The surface this binder covers on its target, an endonuclease from candidate-phyla bacteria, spans two helices, the strands beside them and nearby loops. It is rich in arginine and lysine, with tyrosines and small polar residues in between. The binder, a 66-residue miniprotein, meets it with its first two helices and the loop joining them.

Target sequence: MYYVYVIKSVGEDWYYVGLTNNVNKRLHQHNLAQSTSTKAHSPFKLIYSKSFTDRMSARDYEKFLKIHSNKEKLIKSLQIAEVAKW

Starting binder: SEEERARIAEELIDKIENLYDEYNHLKDEPEISDLFDKAFSAAEKADVEAFKIYYDRLVEVLKERQ

All structures and outcomes here are predictions from a model, and none has been checked by experiment. Each trial mutates the reference, the best design so far, and is compared with it.

Trial 1. How does Lys27Val, in the binder's loop, compare with the starting design?

Prediction: It scores above the start and becomes the reference. Lys27 forms a salt bridge with target Glu62, but also sits close to the positive Arg59 and Lys66. Valine gives up the bridge and keeps the backbone hydrogen bond to Arg59. Relief from like-charge repulsion probably outweighs the loss.

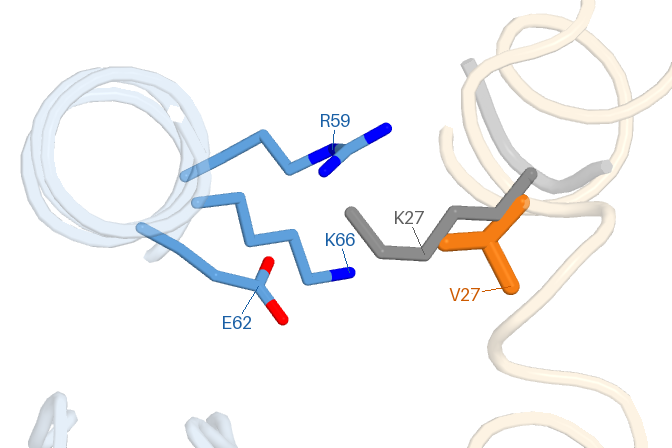
Lys27Val near target Arg59, Glu62 and Lys66, with the old side chain in gray, the new one in orange and target residues in blue. These views use one predicted model apiece and draw its polar contacts as dashes; some don't hold up in repeat predictions, and the text doesn't count them.

Trial 2. What does Glu17Asp do in the binder's first helix?

Prediction: The variant scores above the reference and is carried forward. Both acids hydrogen-bond to target Thr20 and the backbone of Asn21. Aspartate also rests against Asn21 and engages Arg26 through a salt bridge and a backbone hydrogen bond, which glutamate lacks in the reference. The shorter side chain seems to fit this polar spot more closely.

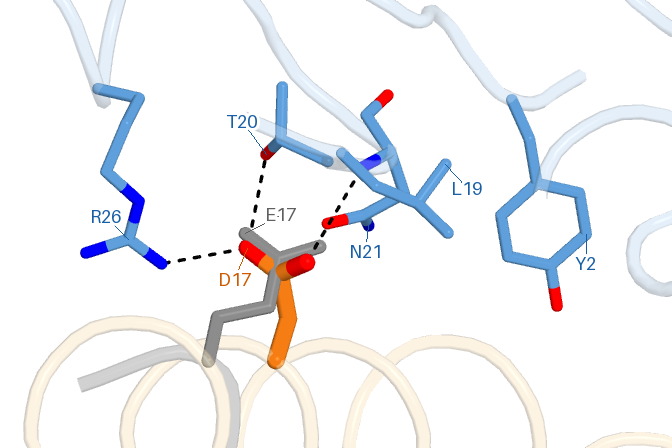
Glu17Asp with target Thr20, Asn21 and Arg26.

Trial 3. How does Asn24Asp, in the binder's loop, fare?

Prediction: It scores far below the reference. Asn24 lies against target Tyr16 and hydrogen-bonds to it and to Lys66. With aspartate, the model cannot place the binder reliably, so there are no new contacts to read. An added charge may be unwelcome in this setting, close to the binder's own Asp21.

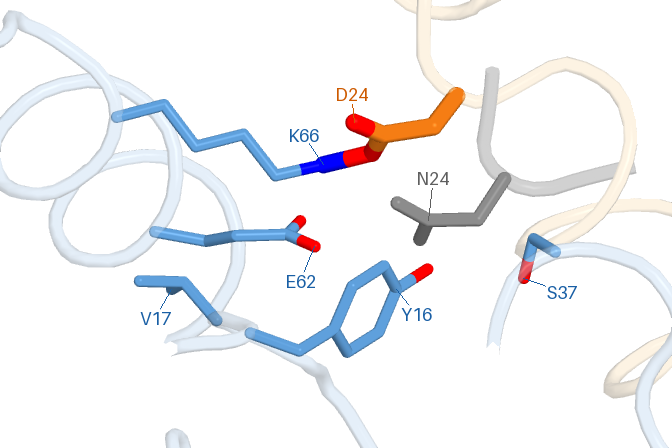
Asn24Asp with target Tyr16, Ser37, Glu62 and Lys66.

Trial 4. What follows from Tyr20Phe in the binder's first helix?

Prediction: This design scores far below the reference. Tyr20 nestles against target Leu19 and Glu62 and hydrogen-bonds to Arg59 and Glu62. Phenylalanine lacks only the hydroxyl, yet no dependable binding arrangement emerges, suggesting that this group helps anchor the ring between the two charged residues.

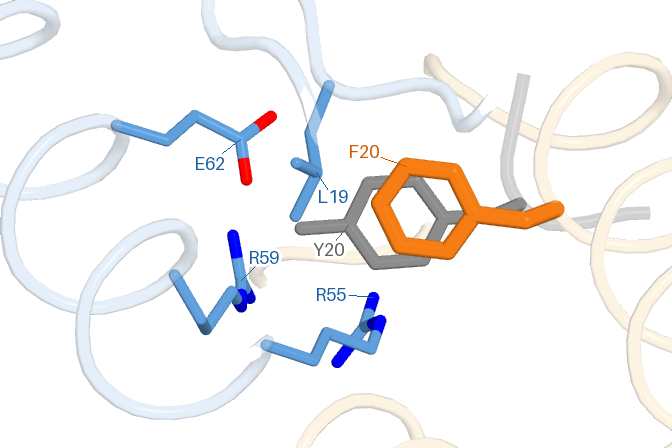
Tyr20Phe with target Leu19, Arg59 and Glu62.

Trial 5. Where does the binder loop mutation Asn24Leu land?

Prediction: It scores far below the reference. Leucine still touches target Tyr16, but cannot make asparagine's hydrogen bonds to Tyr16 and Lys66. Binder Asp21 also loses its bonds to Ser35 and Ser37. Nonpolar contact alone appears a poor substitute for this polar network.

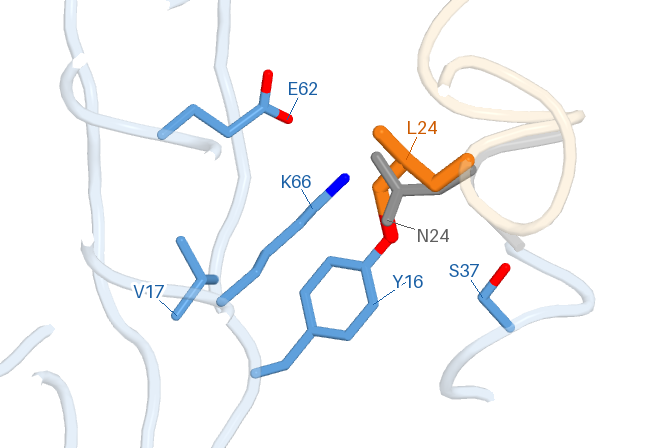
Asn24Leu with target Tyr16, Ser37 and Lys66.

Trial 6. What is the effect of Asn18Asp in the binder's first helix?

Prediction: The mutant scores far below the reference. A hydrogen bond to target Arg26 becomes a salt bridge, while binder Asp17 loses its packing against Asn21. These contacts hardly explain so large a drop. One possibility is crowding of negative charge, since binder Asp17 and Asp21 already pair with the same arginine.

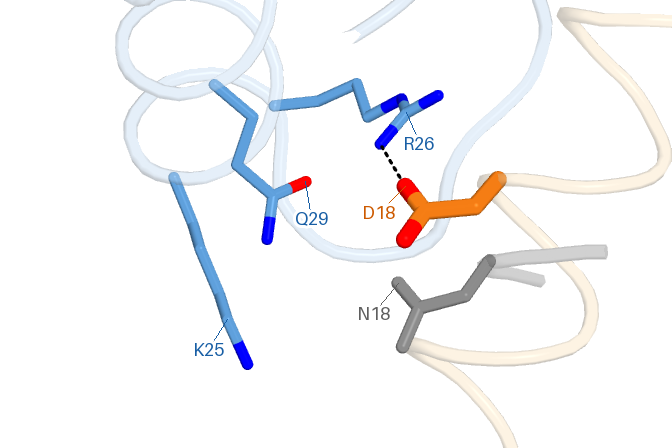
Asn18Asp with target Lys25, Arg26 and Gln29.

Trial 7. How does the binder respond to Asp21Val/Asp28Arg, in its first helix and loop?

Prediction: The pair scores far below the reference, and its placement on the target is uncertain. Valine cannot reproduce Asp21's salt bridge to target Arg26 or its hydrogen bonds to Tyr16 and Ser35. Arginine puts a positive charge where Asp28 pairs with Arg59 and Lys66. Either change could be responsible.

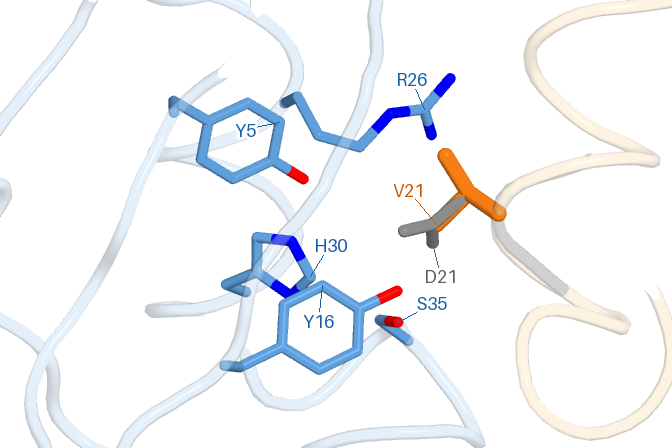
Asp21Val, with the variant laid onto the earlier design's pose, near target Tyr16, Arg26, His30 and Ser35.

Trial 8. What happens with Asn24Arg/Asp28Glu, both in the binder's loop?

Prediction: Together they score far below the reference, with no trustworthy model of the complex. Arginine brings bulk and positive charge to where Asn24 bonds with target Tyr16 and Lys66. Glutamate keeps Asp28's charge but lengthens its reach toward Arg59 and Lys66. Repulsion at position 24 is plausible, though the two effects cannot be separated.

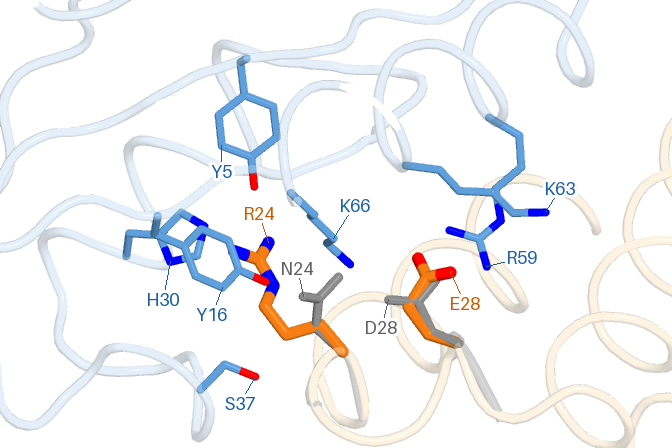
Asn24Arg/Asp28Glu, laid onto the earlier design's pose, near target Tyr16, Ser37, Arg59 and Lys66.

Trial 9. How does Asp17Leu/Ser33Glu, with a mutation in each of the binder's first two helices, compare?

Prediction: It scores about level with the reference, which stays in place. Leucine trades Asp17's polar bonds to target Thr20, Asn21 and Arg26 for packing against Leu19 and Thr20. Glutamate replaces Ser33's hydrogen bond to Arg59 with salt bridges to Arg59 and Lys63. A gain may offset a loss, or both changes may be neutral.

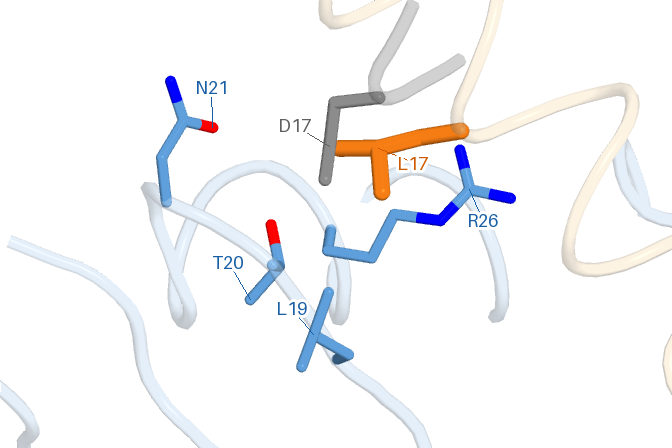
Asp17Leu with target Leu19, Thr20, Asn21 and Arg26.

Trial 10. What comes of Ile13Phe/Asp14Ser in the binder's first helix?

Prediction: The result scores far below the reference, and the model finds no convincing way to dock it. Ile13 rests against target Asn21, while Asp14 hydrogen-bonds to Asn21 and forms a salt bridge with Lys25. The larger ring might not fit, and serine lacks the charge, but neither mutation can be singled out.

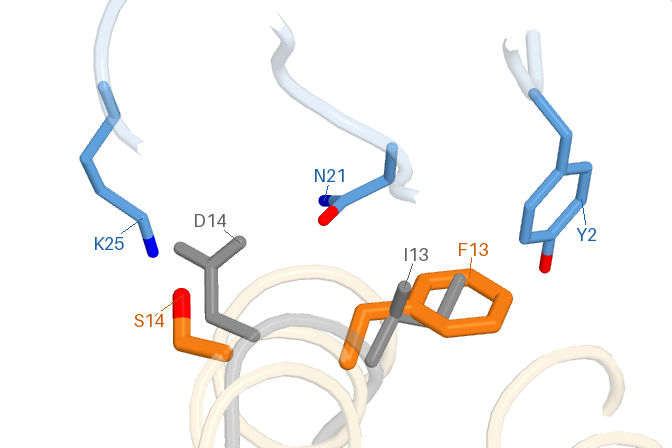
Ile13Phe/Asp14Ser, laid onto the earlier design's pose, near target Tyr2, Asn21 and Lys25.

Trial 11. Where does Asp21Phe, in the binder's first helix, leave the design?

Prediction: It scores above the reference and takes its place. Aspartate's salt bridge to target Arg26 and hydrogen bonds to Tyr16, Ser35 and Ser37 give way to a ring lying against Arg26, Gln29, His30, Gln34 and Ser35. This broad contact probably repays the lost polar bonds. Nearby, binder His25 gains contacts with Thr36 and Ser37, and Asn18 bonds to Lys25, while the links from Asp14 to Lys25 and Asn24 to Lys66 disappear.

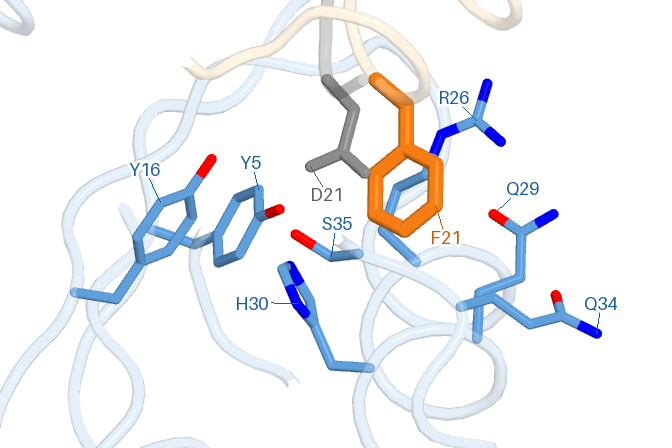
Asp21Phe with target Arg26, Gln29, His30, Gln34 and Ser35.

Trial 12. How does Asp14His fare in the binder's first helix?

Prediction: Histidine scores far below the reference. Asp14 hydrogen-bonds to target Asn21, which histidine only grazes. Binder Ile13 also loses touch with Asn21, and His25 with Thr36 and Ser37, so the disturbance seems to spread along the interface.

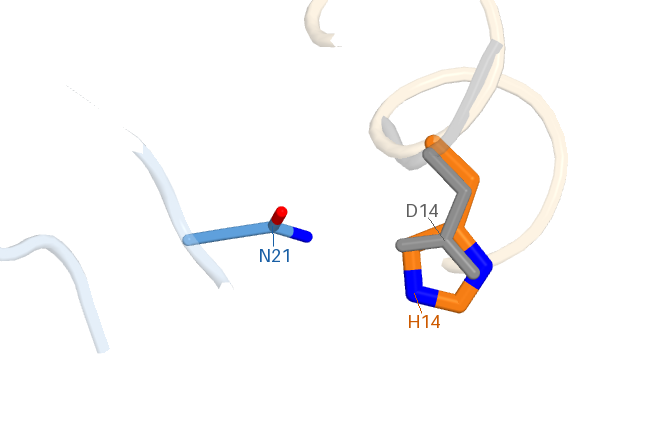
Asp14His beside target Asn21.

Trial 13. And what of Asp14Met at the same binder position?

Prediction: Methionine scores below the reference. It makes only faint contact with target Asn21 and Lys25, and the hydrogen bond is lost. Binder Phe21 also slips from Gln34, and His25 from Thr36. Both single replacements suggest that this site prefers a short hydrogen-bond acceptor.

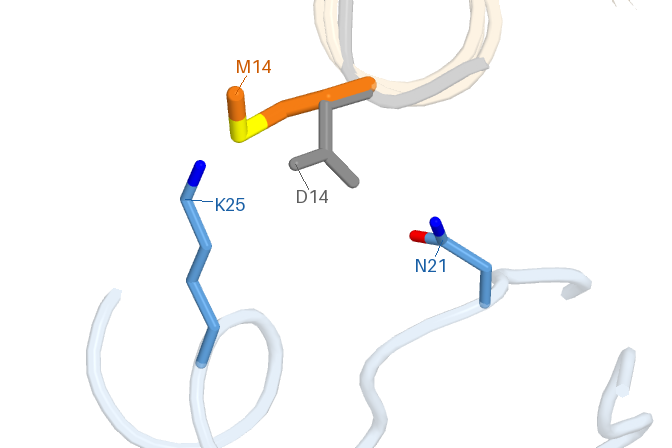
Asp14Met beside target Asn21 and Lys25.

Trial 14. What does His25Ser do in the binder's loop?

Prediction: The variant scores about the same as the reference and is not kept. His25 leans on target Thr36 and makes a backbone hydrogen bond with Ser37, whereas serine merely brushes Ser37. Those histidine contacts apparently contribute little.

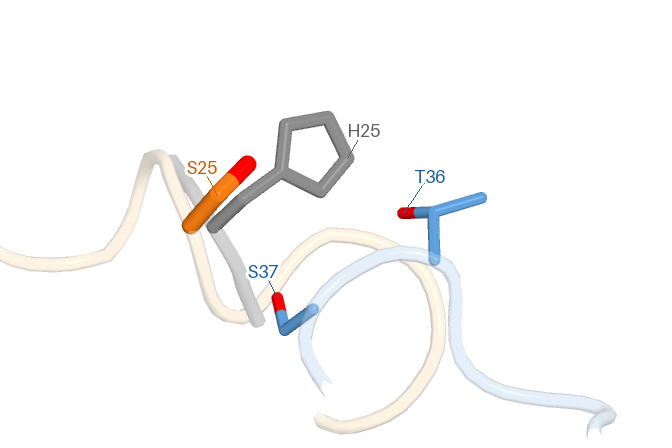
His25Ser with target Thr36 and Ser37.

Trial 15. How does Asn18Asp/Asn24Asp, in the binder's first helix and loop, compare?

Prediction: The combination scores above the reference and replaces it. At position 18, hydrogen bonds to target Lys25 and Arg26 become salt bridges. Asp24 keeps the hydrogen bonds that Asn24 makes in this reference, to Tyr16, Ser35 and Ser37, though it no longer packs against Tyr16.

Each mutation alone scores far below the earlier reference, which carries Asp21. With Phe21 between them, there may now be room for more negative charge. Neither is tried alone alongside Phe21, so the credit belongs to the pair.

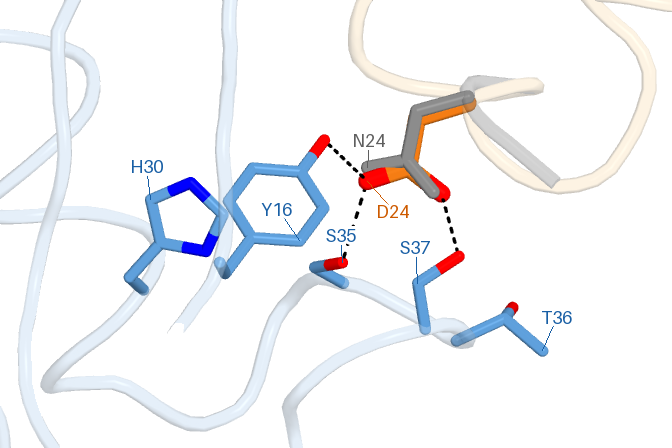
Asn24Asp with target Tyr16, Ser35, Thr36 and Ser37.

Trial 16. What is the outcome of Asp28Thr/Phe40Leu, in the binder's loop and second helix?

Prediction: This pair scores far below the reference. Threonine loses Asp28's salt bridges to target Arg59 and Lys66 and scarcely reaches Arg59. Leucine keeps Phe40's contact with Arg55 but not with Tyr2. Both losses could matter.

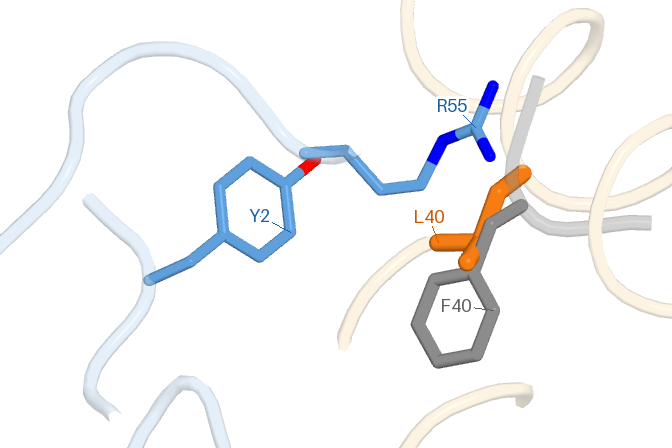
Phe40Leu with target Tyr2 and Arg55.

Trial 17. How does Asp28Ala, in the binder's loop, fare by itself?

Prediction: It scores below the reference. Alanine has only slight contact with target Arg59, and the salt bridges to Arg59 and Lys66 are gone. This isolates position 28 and supports a role for its negative charge. The steeper fall in trial 16 could reflect threonine's shape, Phe40Leu or both.

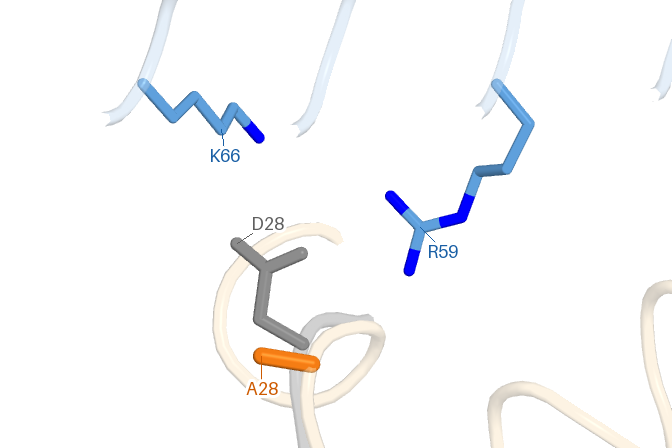
Asp28Ala with target Arg59 and Lys66.

The best design overall comes from trial 15 and carries Glu17Asp/Asn18Asp/Asp21Phe/Asn24Asp/Lys27Val. It scores far above the start, and its interface is predicted with confidence.

Final binder: SEEERARIAEELIDKIDDLYFEYDHLVDEPEISDLFDKAFSAAEKADVEAFKIYYDRLVEVLKERQ

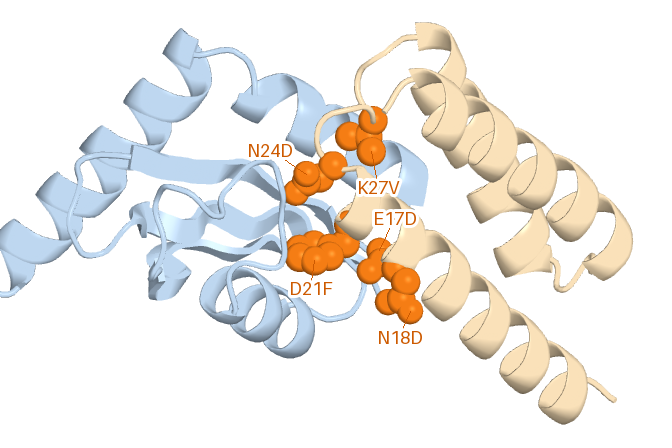
The final complex, with the target in pale blue, the binder in pale orange and the side chains that differ from the start as orange spheres.

For this target, the predictions favor short acidic side chains arranged around two aromatic anchors. Binder Tyr20 needs its hydroxyl for target Arg59 and Glu62, and Phe21 spreads across the patch from Arg26 to Ser35. Binder Asp14 bonds to target Asn21, Asp17 to Thr20 and Arg26, and Asp28 to Arg59 and Lys66. With Phe21 present, the predictions also favor the pair of Asp18, facing target Lys25 and Arg26, and Asp24, facing Tyr16, Ser35 and Ser37.

Neutral valine suits binder position 27 better than lysine, while position 25 tolerates a smaller residue. In the second helix, Ser33, Asp37, Phe40 and Glu44 meet target Arg59, Arg55, Met56 and Tyr2, although none is tested alone.

The predictions argue against placing positive charge near target Arg59 and Lys66, removing the hydroxyl of binder Tyr20, putting leucine at position 24, replacing Asp14 with a bulkier residue or stripping the charge from Asp28. They also disfavor adding an acid at 18 or 24 while Asp21 remains: even on this positive surface, the value of a negative charge appears to depend on its neighbors.